# Designing an antibody Fv against a YlxR family protein

The target is a YlxR family protein from Actinomycetes: MDPVRTCIGCRSRSPKSSLLRVVSRGSVVVVDDSASMDGRGAWVHPSAECVEKAITRRAFGRALRIAGTADVQNLQNRLNG

The starting antibody Fv: VH: QVQLVQSGAEVKKPGSSVKVSCKASGGTFNDYEFSWVRQAPGQGLEWMGWIDSKLRTANYAQKFQGRVIITADESSNTAYMELNSLKSEDTAVYYCAKEGEVVNIGGRLTYLPGLDIWGQGTMVTVSS VL: DIVLTQTPLSLPVSLGDQASISCRSSQSLLDSNGNTYLHWYLQKPGQSPKLLIYKVSNRASGVPDRFSGSGSGTDFTLKISRVEAEDLGVYFCSQDYDNGITTFGAGTKLELK

Predicted starting complex, target first:
């Protein structure tokens, strides 16, 4: 069976291959392209809609245990293009 | 409209445990994050913790860490709060409450934070 | 934990009075995105709390416009322009700044003189 994960934006289950894994480094949300980085991870669709829902609901900080405001600049820059 | 209906009142002895249920209806259970808040007689509100019902991840107030377990069961649309090693000072009304939603206002996603829907409360009395 | 200090703890009023309730936070509740995570609840006798105001000044659905919230950073105020009988009860300020980790003020009881 293909592994599934829940997108923290839309909260739908999806195949892991359709999602970005993110981890925290300090307050920064870092994309883990190889799904190999150490630490607590979360999963999000690589879409503006899902990332904006997650940002708006503070899902990155909650899922990654980031005190205060998560810095999502790197993730947002990744999706621009 | 979302409604939260809690299990009935409980009378417990010191040292025992209680498990309160909170059943959600009128919405999609997977969209909700639930908090548990208690209120001792004549006292204010005390937040105990929350759970993300879909991710099944929970966070607890430091005071309750180690004594409280908050869980969710998607198949029954029910969240649970279990409090162990009960003491008389745990006598209180226990509320479940739902986090606010993300809504689209004028084309912009807006988070309405805070606990917008509350259950009716469950009285737990701890006495010998 | 972030401490919220409400004043007064008891506020006797006559119907039609203006009422003002203060909430002070031990630290700023403003995040780097411009959101301020201070909320107000009303608990009427024998009832569950109800969300009244979220993010300082936004009225929850169905809340009359005689309720207004204001403030910034650490100092916040809830005002009721003309107190009605249905407004009596205990008002709590609340914060969830750190990713939903929540604390409440001790409450302000709005009661008839």
């Amino acid at each position: 069976m293909d592994p599934v994960r829940t997108c923290i934006g839309c909260r739908s289950r999806s195949p892991k291959s359709s999602l970005l894994r993110v981890v925290s480094r300090g307050s920064v949300v870092v994309v883990d392209d190889s799904a190999s980085m150490d630490g607590r991870g979360a999963w999000v669709h690589p879409s503006a809609e899902c990332v904006e829902k997650a940002i708006t609901r503070r899902a990155f900080g909650r899922a990654l245990r980031i005190a205060g405001t998560a810095d999502v600049q790197n993730l947002q820059n990744r999706l621009n293009g | 409209q979302v409604q939260l209906v809690q299990s009935g009142a409980e009378v417990k002895k010191p040292g025992s445990s209680v498990k309160v249920s909170c059943k959600a209806s009128g919405g999609t259970f997977n969209d909700y994050e639930f908090s548990w808040v208690r209120q001792a007689p004549g006292q204010g509100l005390e937040w105990m913790g929350w759970i993300d019902s879909k991710l099944r991840t929970a966070n607890y107030a430091q005071k309750f860490q180690g004594r409280v377990i908050i869980t969710a069961d998607e198949s029954s649309n029910t969240a649970y709060m279990e409090l162990n090693s009960l003491k008389s000072e745990d006598t209180a009304v226990y509320y479940c409450a739902k986090e606010g939603e993300v809504v689209n206002i004028g084309g912009r996603l807006t988070y309405l934070p805070g606990l917008d829907i509350w259950g009716q409360g469950t009285m737990v009395t701890v006495s010998s | 934990d972030i401490v919220l200090t409400q004043t007064p703890l008891s506020l006797p009023v006559s119907l039609g009075d203006q009422a003002s309730i203060s909430c002070r936070s031990s630290q700023s509740l403003l995040d780097s995105n411009g959101n301020t995570y201070l909320h107000w609840y009303l608990q009427k006798p024998g009832q569950s709390p109800k969300l009244l105001i979220y993010k300082v000044s936004n009225r929850a659905s169905g809340v009359p416009d005689r309720f207004s919230g204001s403030g910034s950073g650490t100092d916040f105020t809830l005002k009721i322009s003309r107190v009605e009988a249905e407004d009596l009860g205990v008002y709590f300020c609340s914060q969830d700044y750190d990713n939903g980790i929540t604390t409440f003020g001790a409450g302000t009881k709005l009661e008839l003189k």

The site is rich in arginine. It includes target K53, T56, R57, R62 and A63 in helices, T6 and R11 in strands, and I8, R58 and the stretch from R65 to T69 in loops.

All structures and outcomes here come from computer prediction, and none from laboratory measurement. Binder residues are marked VH or VL and numbered sequentially along each chain. Each mutant is compared with its parent, the best design so far.

## 1. VH 102, VH 109 and VL 97

What happens with V to D at position 102 and L to I at position 109 in VH, plus Y to D at position 97 in VL?

Result: The mutant ranks worse, and the parent stays. In the parent, VH V102 rests against target T56 and R57, VH L109 lies on target E52 and K53, and VL Y97 hydrogen-bonds through its backbone to target R58. Aspartate may be a poor substitute for nonpolar packing, but the mutant cannot be placed reliably, and no single change can be blamed.

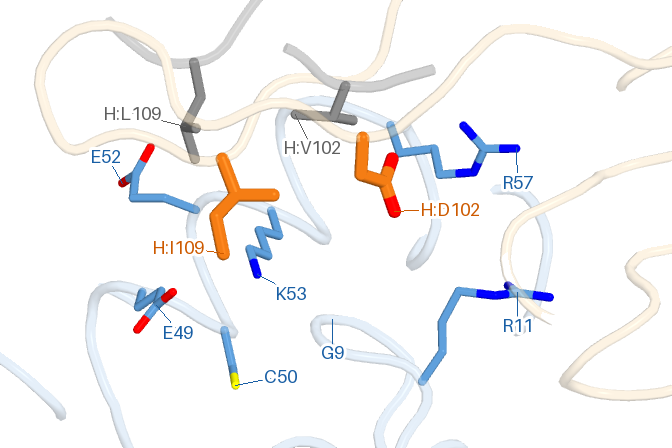
VH V to D at position 102 and L to I at position 109, overlaid on the parent's pose, with old side chains gray, new ones orange and target residues, including E52, K53 and R57, blue. In every panel, a dashed line is a polar contact in that particular model; the discussion ignores those that don't recur across predictions.

## 2. VH 33 and VL 100

How does E to Q at position 33 in VH fare alongside G to M at position 100 in VL?

Result: It ranks far worse and is dropped. VH E33 forms salt bridges with target R11, R57 and R62, while VL G100 only grazes target R58 and R62. Glutamine has a similar shape to glutamate but no charge to offset this arginine cluster. That is a likely cause, although the mutant's pose is uncertain and methionine's bulk could also contribute.

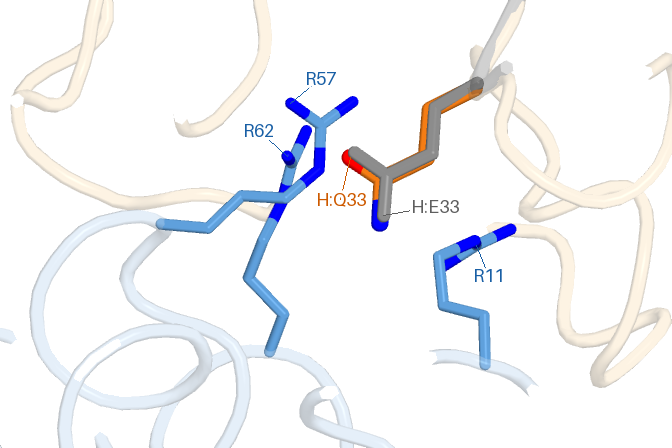
VH E to Q at position 33, overlaid on the parent's pose beside target R11, R57 and R62.

## 3. VH 54, VL 96 and VL 99

What follows from K to F at position 54 in VH, with D to A at position 96 and N to D at position 99 in VL?

Result: The set is expected to reduce affinity and is not kept. In the parent, VH K54 lies against target T6 and the like-charged R13. VL D96 makes a salt bridge and a backbone hydrogen bond with target R58. VL N99 sits on target G61 and R62 and hydrogen-bonds to the backbone of target I66 and G68. Alanine cannot keep a salt bridge, and aspartate lacks asparagine's donor group, but without a dependable pose these remain possible causes only.

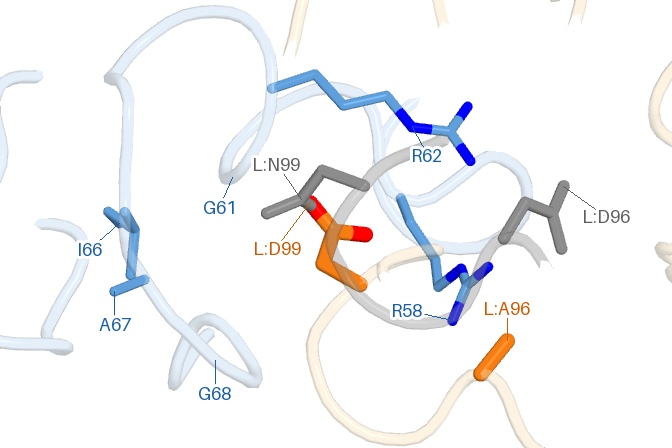
VL N to D at position 99 and D to A at position 96, with target R58, G61, R62, I66 and G68.

## 4. VL 99

What does N to F at position 99 in VL do on its own?

Result: This mutant ranks worse, so asparagine stays. No trustworthy pose emerges. Phenylalanine is larger and cannot make the amide's hydrogen bonds to the target loop at I66 and G68, which suggests that a compact polar side chain suits this spot.

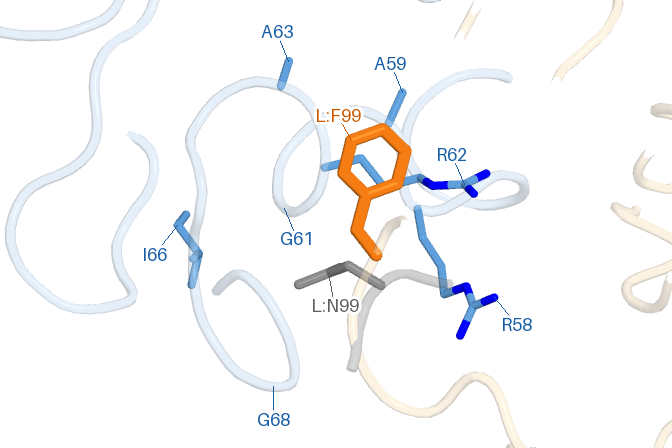
VL N to F at position 99, overlaid on the parent's pose near target G61, R62, I66 and G68.

## 5. VH 33 and VL 100

What about E to K at position 33 in VH with G to P at position 100 in VL?

Result: The pair is expected to reduce affinity sharply, and the parent stands. Lysine would put a positive charge among target R11, R57 and R62, and proline could distort CDR-L3. The pose is unresolved. Both mutants at VH 33 also replace VL G100, so the effects of charge and loop shape cannot be separated.

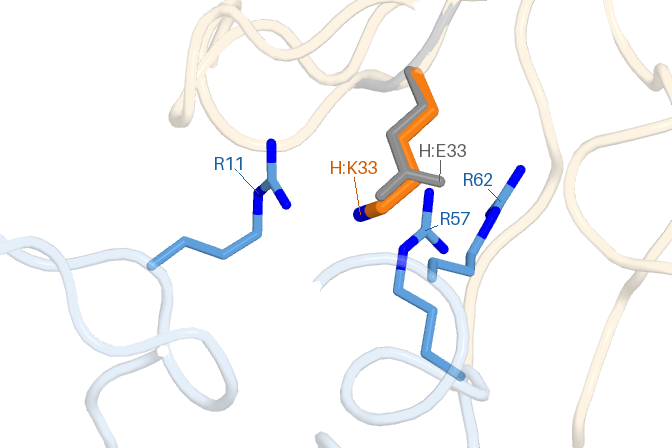
VH E to K at position 33, overlaid on the parent's pose with target R11, R57 and R62.

## 6. VL 98

How does the design respond to D to S at position 98 in VL?

Result: It ranks better and becomes the parent. VL D98 hydrogen-bonds to the backbone of target G68, whereas serine has no consistent contact. Elsewhere, VH K54 gains a hydrogen bond to the backbone of target R11. The local contacts do not explain the gain, though a small neutral residue may sit more easily beside the target's backbone.

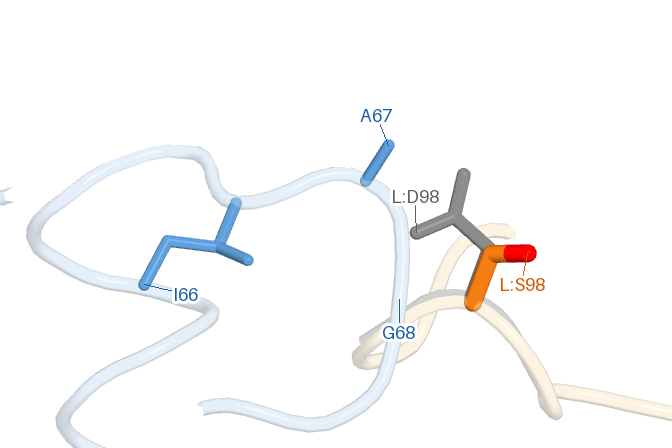
VL D to S at position 98, beside target I66, A67 and G68.

## 7. VL 97

What is the effect of Y to F at position 97 in VL?

Result: The ranking is about the same, and tyrosine is retained. Both residues hydrogen-bond to target R58 through their own backbone, a contact that needs no side-chain hydroxyl.

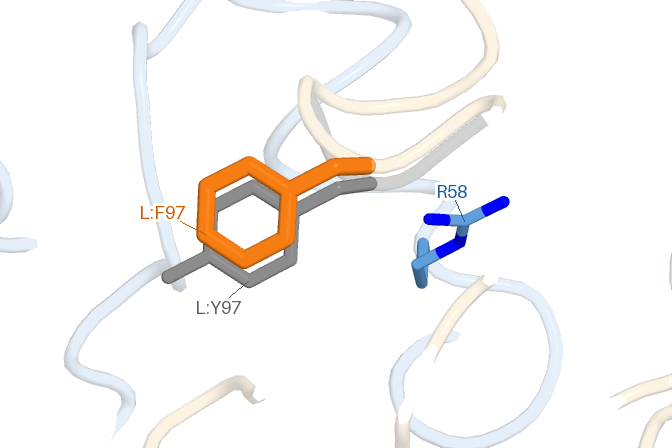
VL Y to F at position 97, with target R58.

## 8. VH 52, 55 and 110

What comes of D to L at position 52, L to F at position 55 and T to V at position 110, all in VH?

Result: The combination ranks worse and is set aside. The salt bridge from VH D52 to target R11 gives way to leucine packing against target A63. VH F55 keeps the contacts with target T6 and I8 and also reaches C7, while either residue at VH 110 only brushes target T56. The added packing plausibly fails to repay the lost charge pair, though the changes are not tested separately.

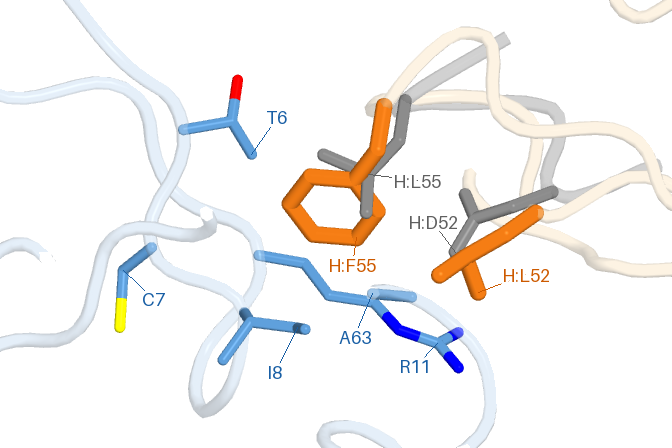
VH L to F at position 55 and D to L at position 52, with target T6, C7, I8, R11 and A63.

## 9. VL 37

How does Y to F at position 37 in VL compare?

Result: Predicted affinity is essentially unchanged, and the parent stays. Either ring lies against target R58, so the aromatic surface appears to matter more than the hydroxyl.

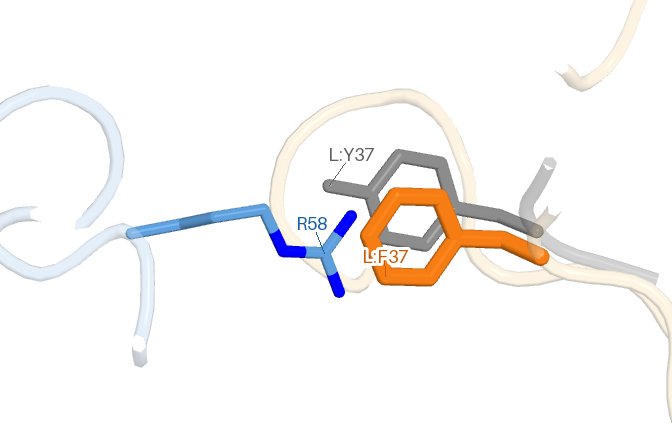
VL Y to F at position 37, next to target R58.

## 10. VH 52

What does D to Y at position 52 in VH bring?

Result: The mutant ranks far worse and is discarded. Tyrosine packs against target R11 and hydrogen-bonds to it and to the backbone of target I8, but the salt bridge is gone. This isolated change, consistent with the leucine in mutant 8, suggests that target R11 is best met by a small acidic partner. Extra contacts need not make a better interface.

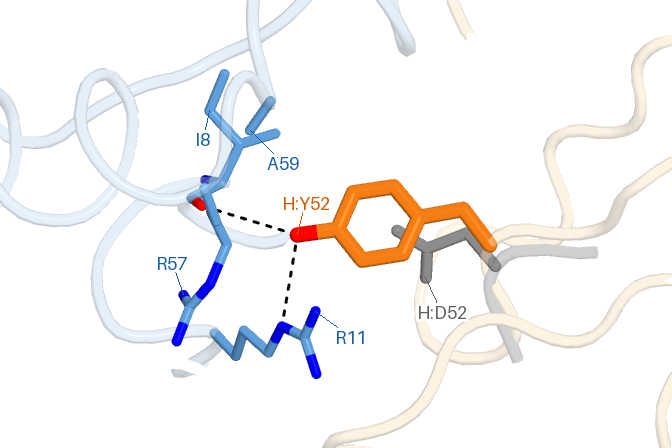
VH D to Y at position 52, with target I8, R11, R57 and A59.

## 11. VH 54 and 57

How do K to A at position 54 and T to I at position 57 in VH perform together?

Result: They are expected to enhance affinity, and both carry forward. VH A54 gives up lysine's packing on target T6 and its hydrogen bond to the target R11 backbone, leaving only light contact. VH T57 hardly reaches target R40, whereas isoleucine settles against target A63. Elsewhere, the VH D31 backbone gains a hydrogen bond to target R57, and VH L109 leaves target E52. Less positive charge near a basic surface and new nonpolar packing could each help.

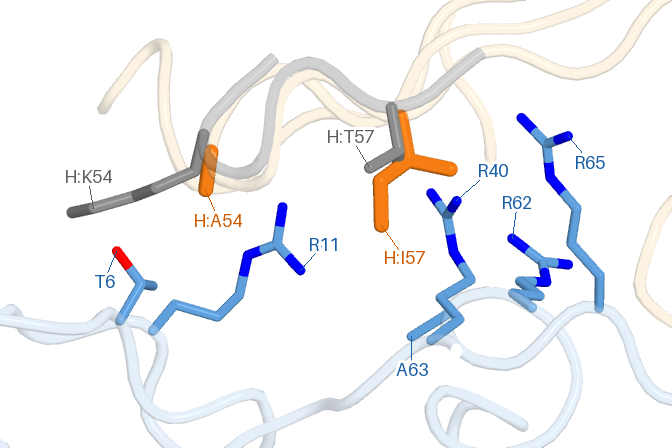
VH K to A at position 54 and T to I at position 57, with target T6, R11, R40 and A63.

## 12. VH 31

Where does D to M at position 31 in VH rank?

Result: It is roughly level with the parent and is not adopted. The backbone hydrogen bond to target R57 is replaced by packing against target R11, which may be an even trade. Evidently not every acidic residue near this site is needed.

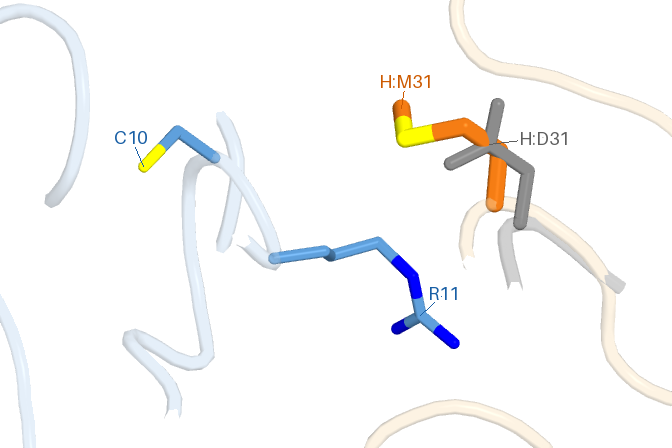
VH D to M at position 31, near target C10 and R11.

## 13. VH 59, VL 32 and VL 96

What happens when N to G at position 59 in VH joins S to D at position 32 and D to N at position 96 in VL?

Result: The ranking hardly moves, so the parent remains. VH 59 loses its hydrogen bond to target R65. VL N96 keeps the backbone hydrogen bond to target R58 without the salt bridge. VL D32 turns a glancing contact with target T69 into packing and a backbone hydrogen bond, and the bond to target G68 passes from VL N99 to VL S98. Gains and losses may cancel.

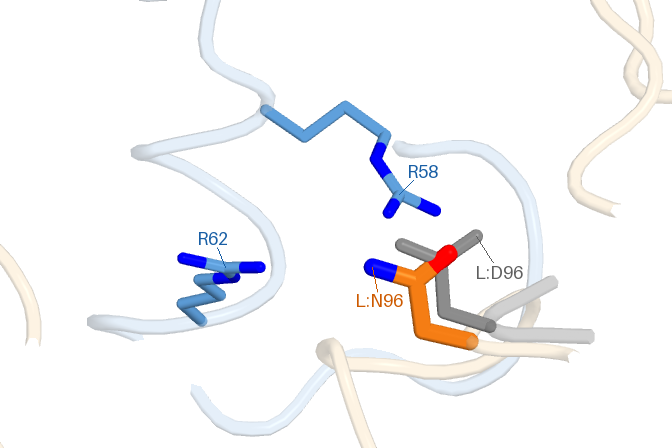
VL D to N at position 96, with target R58 and R62.

## 14. VH 110

What does T to I at position 110 in VH do?

Result: No real shift in affinity is predicted, and threonine stays. Both side chains merely skim target T56, so the added nonpolar surface probably has little to pack against.

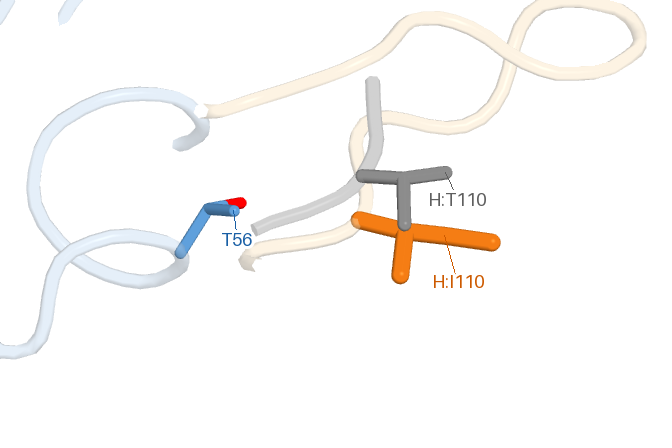
VH T to I at position 110, beside target T56.

## 15. VH 56, VH 101 and VL 96

How do R to L at position 56 and E to D at position 101 in VH fare with D to V at position 96 in VL?

Result: The mutant ranks better, and all three changes are kept. Neither VH position contacts the target consistently, before or after. VL V96 loses the salt bridge and backbone hydrogen bond to target R58, and the surrounding contacts shift. VH Y111 now packs against target R58, while VL S98 hydrogen-bonds to the backbone of target R62 and I66. VL Y97 loses its bond to target R58, and VL N99 lets go of target G61 and I66. The gain may reflect this resettling of CDR-L3 or the removal of a positive charge at VH 56, but no change can be credited alone.

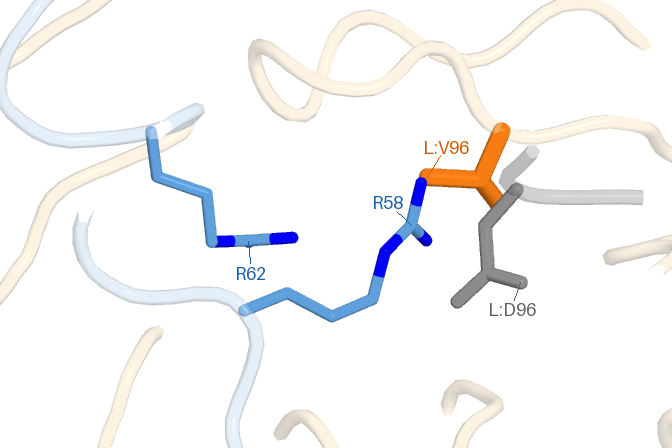
VL D to V at position 96, with target R58 and R62.

## The resulting design

The best design overall is mutant 15: VH: QVQLVQSGAEVKKPGSSVKVSCKASGGTFNDYEFSWVRQAPGQGLEWMGWIDSALLIANYAQKFQGRVIITADESSNTAYMELNSLKSEDTAVYYCAKEGDVVNIGGRLTYLPGLDIWGQGTMVTVSS VL: DIVLTQTPLSLPVSLGDQASISCRSSQSLLDSNGNTYLHWYLQKPGQSPKLLIYKVSNRASGVPDRFSGSGSGTDFTLKISRVEAEDLGVYFCSQVYSNGITTFGAGTKLELK

It carries VH A54, L56, I57 and D101 with VL V96 and S98. It ranks far better than the start, and its interface is predicted with moderate confidence.

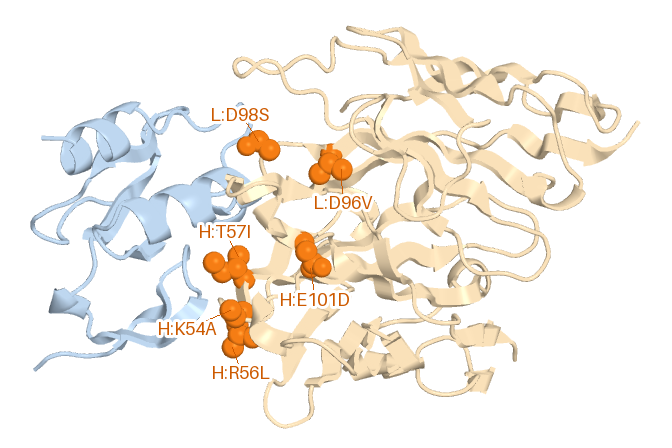
The whole complex, with the target pale blue, the binder pale orange and side chains that differ from the start as orange spheres.

## What this target wants from a binder

The predictions favor acidic side chains placed against the arginine cluster: VH D52 facing target R11, and VH E33 among target R11, R57 and R62. The evidence is cleanest for VH D52, which is also tested alone.

Around that center, the favored design offers nonpolar and aromatic surfaces. VH L55 covers target T6 and I8, VH I57 meets target A63, VH V102 and Y111 lie along target T56 and R57, and VH L109 touches target K53. At VL 37, either tyrosine or phenylalanine serves against target R58. Beside the target loop from R65 to G68, the predictions prefer compact, neutral polar residues, VL S98 and N99.

They argue against exchanging the central acids for neutral or basic residues, placing a bulky ring at VL 99 and, less certainly, replacing VL G100. Negative charge is not favored everywhere, since the best design does without it at VL 96 and 98.